# Mutating a minibinder against archease

The target is the protein archease, from Tetrapoda: MKGGSRVSIAAIMAQEEEDVRDYNLTEEQKAIKAKYPPVNRKYEYLDHTADVQLHAWGDTLEEAFEQCAMAMFGYMTDTGTVEPLQTAEVETQGDDLQSLLFHFLDEWLYKFSADEFFIPREVKVLSIDQRNFKLRSIGWGEEFSLSKHPQGTEVKAITYSAMQVYNEEKPEVFVIIDI

The starting design is a 64-residue minibinder: MPVLMEETREALEAGRDMTLEEVKAYLRERFPEHEAEDPERFEKAARKNLEAFHVLKRAYDRAQ

Modelled complex:
């Protein structure tokens, strides 16, 4: 049985990175994941009634934001099946850190859902101008295709409901997404 | 195409076509600020979504 050889103390301790979805991958999809280094995840999904709450963190606020974007995309597909073949850039602005986070996620969702159908393997937030509430980010990925990428749950919208942005010793964010 | 899944999947399964205005209404509901911010980009996104729907519908119709 497949599970018996995989359970170790190290695998259990590494599960802090794994409060993530379990996708049933084809052999072709597994081969794509094997081509690239494992992605270190700094996010998790928390239970919330009919919606889901994204919780992401990092060593910087920029990392917490980009991990939150990766949490959002990881709910919709297994981002490990995405190849970094194209780039996309997003520049966003808000009136405070919460609205900046909202528009950052909303623009990435729009690029995926409507504009370019772009799915990032990785999102990098280059910097956050915390005085003017502006940021620039870059994604590496490709066009989403159901023939290549497993289907997760559709994310319909970002919400301000219970949104939290902590920029202290542990930068972290909480966002409820509408599914 | 994930943006199409709920409403466009329902239309596809019902054998119903979609219009550009229906796609725009869907996009406005999900993304209420984008049309005002960049109308040309919004129009292009709506047309691309409609085209993606029609690709799927042609494939679905052929399989029937």

All structures and binding outcomes here are computed predictions, not measurements.

## Step 1: P2H, F31D, H34W

These mutations are predicted to weaken binding greatly relative to the starting design, which remains the reference. The variant has no reliable placement on the target. In the reference, binder Phe31 rests against target Leu109, Tyr110 and Ser113, while binder His34 hydrogen-bonds to Asp106 and touches Tyr110. Putting a charged aspartate on this largely nonpolar patch is a plausible cost, though the mutations are not tested separately.

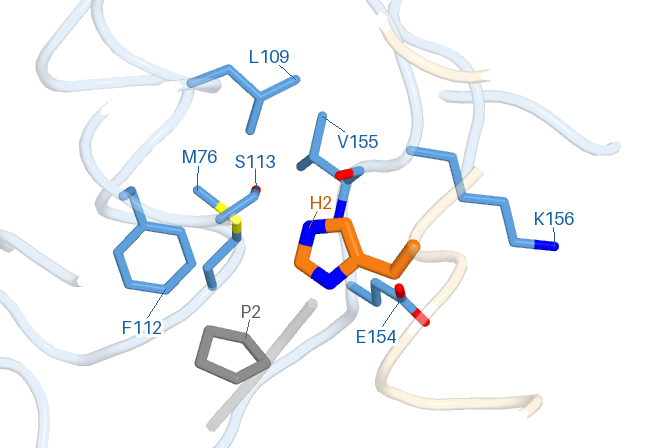
P2H, with the variant laid onto the earlier pose near target Leu109, Phe112 and Glu154; in close-ups, old side chains are gray, new ones orange and target residues blue. Only one of the repeated predictions is pictured each time, with dashes for its possible hydrogen bonds; the discussion ignores those that don't recur across predictions.

## Step 2: P2L, N49Q, H54D

Predicted binding is essentially unchanged, and the reference stays. In binder helix 4, Gln49 keeps the packing of Asn49 against target Phe117 but loses its hydrogen bond to the Ala114 backbone. Binder Leu2 only grazes the target, and position 54 makes no lasting contact with either side chain.

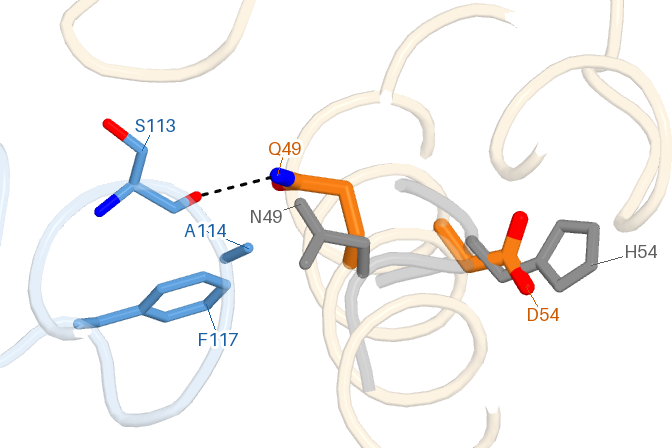
N49Q and H54D, with target Ser113, Ala114 and Phe117.

## Step 3: V3P, L4V, A59E

The modelled interface improves greatly, and this variant becomes the reference. In the binder's N-terminal loop, Val3 only brushed target Phe117, whereas Pro3 nestles against Phe112, Phe117 and Phe144. Binder Val4 adds a backbone hydrogen bond to target Gln151, and binder Arg30 gains one to Ser113. Glu59 makes no steady contact at this stage. Proline's rigid, nonpolar ring suits an aromatic cluster and may help position the loop, but the credit belongs to the set.

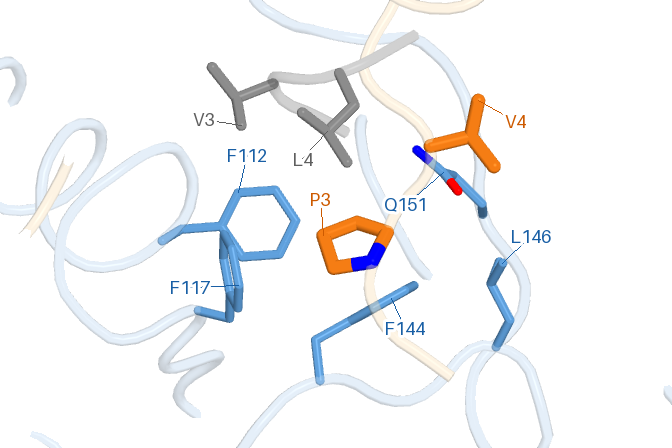
V3P and L4V, with the old binder laid onto the new pose beside target Phe112, Phe117, Phe144 and Gln151.

## Step 4: E7L, L27S, R41K

The modelled interface deteriorates sharply, leaving no dependable pose, and the mutations are discarded. In the reference, Arg41 of binder helix 4 forms salt bridges with target Glu107 and Asp115 and lies against Tyr110. Lysine keeps the charge but lacks the broad guanidinium group that may be needed to span these partners. L27S could also loosen the binder's own helical packing.

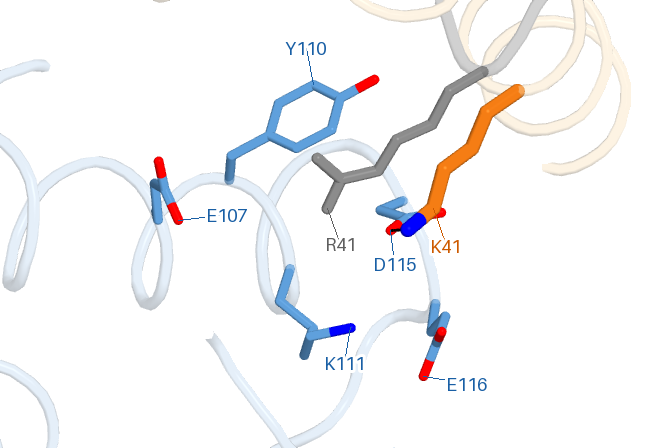
R41K, with target Glu107, Tyr110, Lys111 and Asp115.

## Step 5: E6W, F42W, A45S

This combination is predicted to weaken binding substantially, so the reference stands. Binder Trp6 keeps the backbone hydrogen bond to target Glu154 and adds packing there. Binder Ser45 gains a hydrogen bond to Tyr110, which position 42 still only skims. Elsewhere, binder Met1 loses its packing on target Leu146, and the Val4–Gln151 and Arg30–Ser113 hydrogen bonds disappear. The new contacts seem not to compensate for a disturbed N-terminal loop.

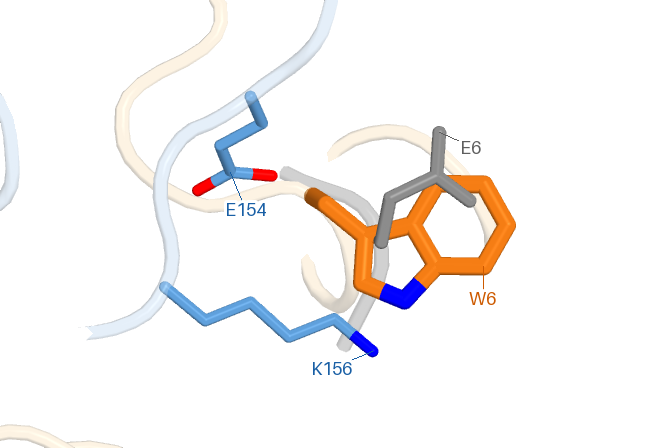
E6W, with target Glu154 and Lys156.

## Step 6: V4P, E10R, H54R

Predicted binding falls steeply, and the reference is kept. Proline has no amide hydrogen and restricts the backbone, which may explain why binder position 4 loses its hydrogen bond to target Gln151. Binder Met1 also gives up its hydrogen bond to Ser145 and its packing on Leu146, while binder Pro3 leaves Phe117. Neither new arginine engages the target steadily.

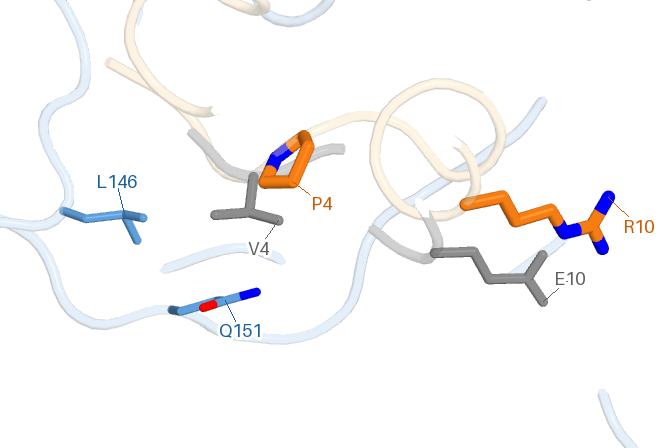
V4P and E10R, with target Leu146 and Gln151.

## Step 7: P3W, E6I, R30L

The modelled interface deteriorates markedly, and the variant is set aside. Binder Trp3 and Ile6 both touch more of the target than their predecessors. In binder helix 2, however, Arg30 had a salt bridge to target Glu154 and hydrogen bonds to Ser113 and the backbone of Val155 and Lys156. Leu30 merely leans on Lys156. Losing this polar network is a likely cost, although the loss of proline at position 3 may contribute.

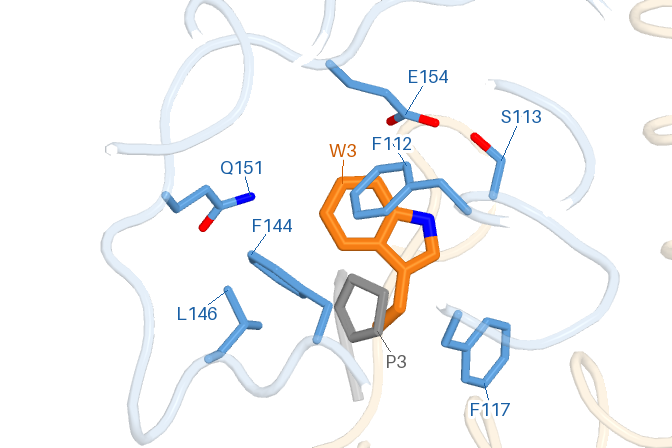
P3W, with target Phe112, Ser113, Phe117, Phe144 and Glu154.

## Step 8: P2G

This single mutation is predicted to weaken binding greatly and is not kept. Binder Pro2 sits against target Phe117 in the reference, but Gly2 hardly reaches it. Neighbouring Met1 loses its backbone hydrogen bonds to target Ser145 and Leu146, along with its packing on Leu146. Glycine probably leaves the loop too flexible and removes useful nonpolar surface. Leucine was tolerated here in step 2, but in a combination made before the loop gained its step 3 contacts.

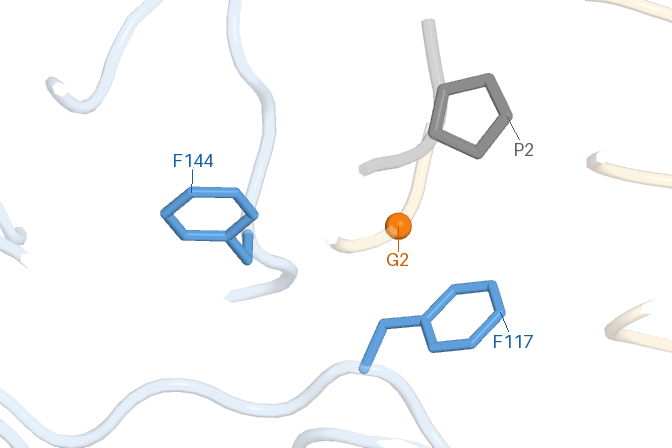
P2G, with the old binder laid onto the new pose beside target Phe117 and Phe144.

## Step 9: M1R, P3Q, N49M

The modelled interface deteriorates severely, with no trustworthy pose, and the reference holds. Binder Met1 and Pro3 had covered target Leu146 and the phenylalanine cluster, surfaces that seem poorly suited to charged arginine and polar glutamine. Methionine at binder position 49 also cannot reproduce asparagine's side-chain hydrogen bond to the Ala114 backbone.

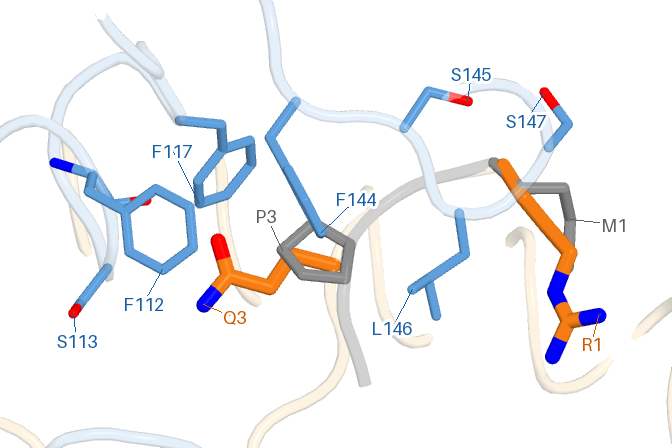
P3Q and M1R, with target Phe112, Phe117, Phe144, Ser145 and Leu146.

## Step 10: M1L, R30H, H34I

Predicted binding is far weaker, with no credible placement, so these mutations are dropped. M1L is chemically conservative. Histidine at binder position 30, though, is shorter than arginine and usually neutral, and is unlikely to sustain the network around target Glu154. Binder Ile34 has no polar group to replace the hydrogen bond from His34 to target Asp106. Any of these could contribute.

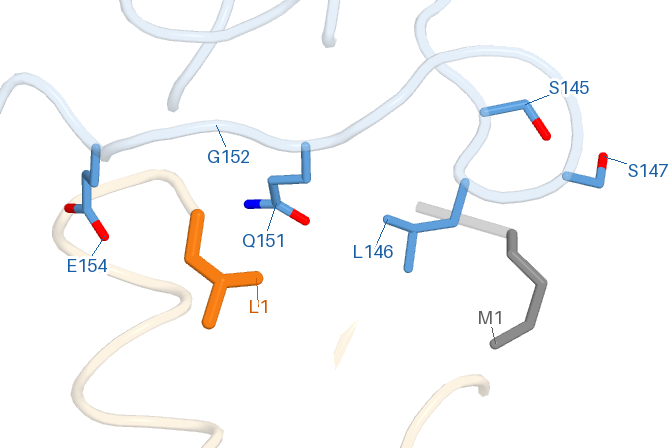
M1L, with the variant laid onto the earlier pose near target Ser145, Leu146 and Gln151.

## Step 11: E6R, E33D, A45G

This set is predicted to strengthen binding and becomes the reference. In binder helix 1, Arg6 keeps the backbone hydrogen bond to target Glu154 while removing a nearby negative charge. Relief of repulsion may help, although Arg6 forms no salt bridge. Binder Tyr26 now hydrogen-bonds to Glu154, Glu29 pairs with Lys156, and Leu27 meets Ala114. The gain comes despite binder Asp33 losing the hydrogen bond to target His103 and Gly45 making only faint contact with Ala114.

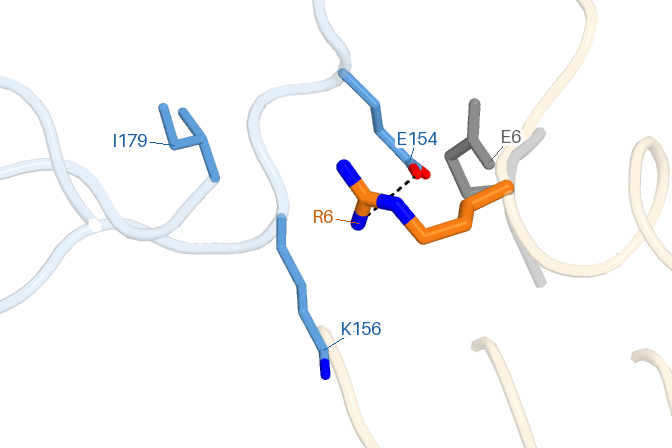
E6R, with target Glu154, Lys156 and Ile179.

## Step 12: P3F, Y26R, F31Y

The modelled interface deteriorates greatly, and the reference is unchanged. The binder shifts, and its Phe3 hydrogen-bonds to target Ser113 through the backbone instead of sitting in the aromatic cluster. Binder Arg26 loses the bond that tyrosine made to Glu154, while Tyr31 gains one to Ser113 but leaves Leu109. Backbone bonds from binder Met1 and Val4 also vanish, suggesting that the loop has slipped out of register.

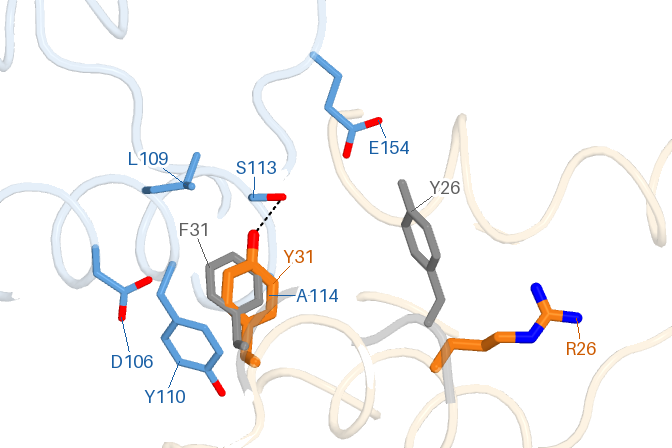
F31Y and Y26R, with target Leu109, Tyr110, Ser113, Ala114 and Glu154.

## Step 13: M5T

This mutation is predicted to strengthen binding and is carried into the new reference. Binder Met5 lay against target Ser113, whereas Thr5 lies against Glu154, and binder Phe31 loses its contact with Ala114. A short, polar, β-branched residue may suit this junction of loop and helix, but the contacts alone do not explain the gain.

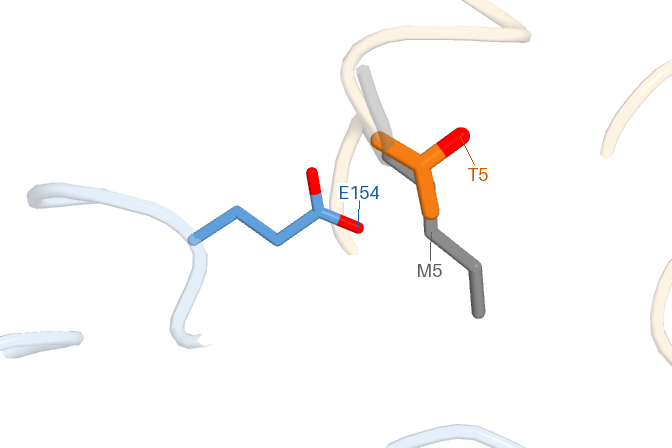
M5T, with the old binder laid onto the new pose beside target Glu154.

## Step 14: A52I

The modelled interface deteriorates, so alanine stays. Both side chains at this position in binder helix 4 touch target Phe117, and isoleucine finds no new partner. Its bulk may crowd the site, or its lower helix propensity may matter; the contacts do not settle the question.

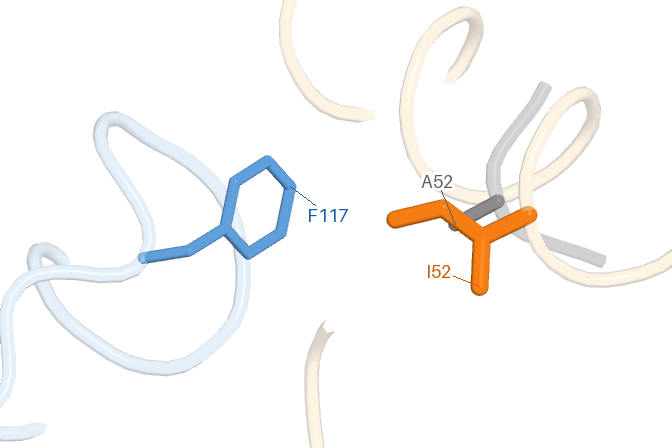
A52I, with target Phe117.

## Step 15: V4F, L12R, F31Y

These mutations are predicted to weaken binding considerably and are not adopted. The pose moves, and binder Phe4 lies on target Leu146 without the backbone bond to Gln151. Binder Met1 loses its packing on Leu146, as though displaced, and Pro3 leaves Phe112. Binder Arg12 abandons the contact that leucine made with target Met13, while Tyr31 trades Ser113 for Ala114. Both F31Y variants shift and fare poorly, but neither isolates that mutation.

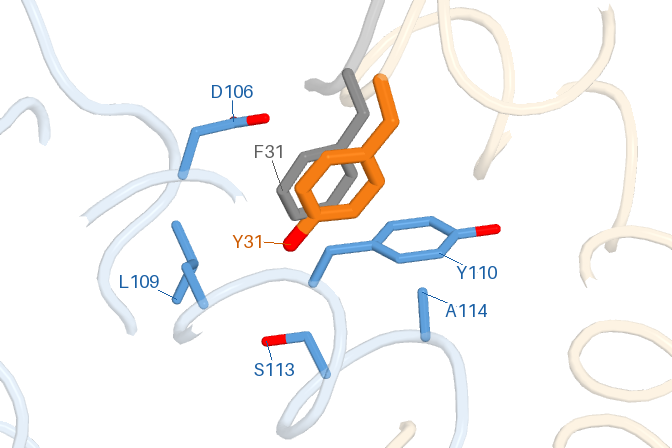
F31Y, with target Leu109, Tyr110, Ser113 and Ala114.

## The final design

The best design is the reference from step 13, which carries V3P, L4V, M5T, E6R, E33D, A45G and A59E. Its interface is modelled with confidence, and it is predicted to bind far better than the starting design.

Final sequence: MPPVTRETREALEAGRDMTLEEVKAYLRERFPDHEAEDPERFEKGARKNLEAFHVLKREYDRAQ

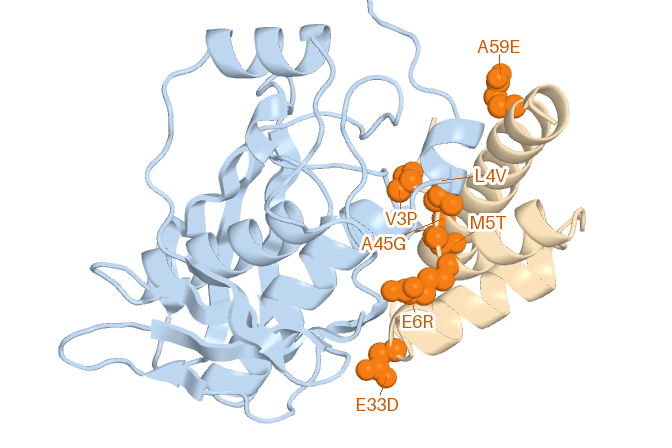
The final complex, with the target pale blue, the binder pale orange and side chains that differ from the start shown as orange spheres.

## What the target wants from a binder

The predictions favor a firmly shaped N-terminal loop on the binder. Met1 covers target Leu146, Pro2 and Pro3 fit against the cluster of Phe112, Phe117 and Phe144, and the backbone at positions 1 and 4 bonds to Ser145, Leu146 and Gln151. Glycine at position 2 is disfavored on its own, as are the tested combinations that replace Pro3 or put proline or phenylalanine at position 4. Threonine is preferred to methionine at position 5.

Around target Glu154 and Lys156, the favored arrangement is binder Arg30 with its long reach and hydrogen-bond donors, supported by Tyr26, Glu29 and arginine in place of glutamate at position 6. Along the target helix bearing Tyr110, the best design keeps nonpolar Phe31, hydrogen-bonding His34, and Arg41 between Glu107 and Asp115. Support for these residues comes from grouped mutations.

Binder position 52 is better left small beside target Phe117, while Leu12, Leu56 and Tyr60 offer hydrophobic surface to the target helix bearing Ile9 and Met13. Overall, the predictions argue against adding bulk for the sake of extra contact when it costs the loop's backbone bonds or the arginine networks.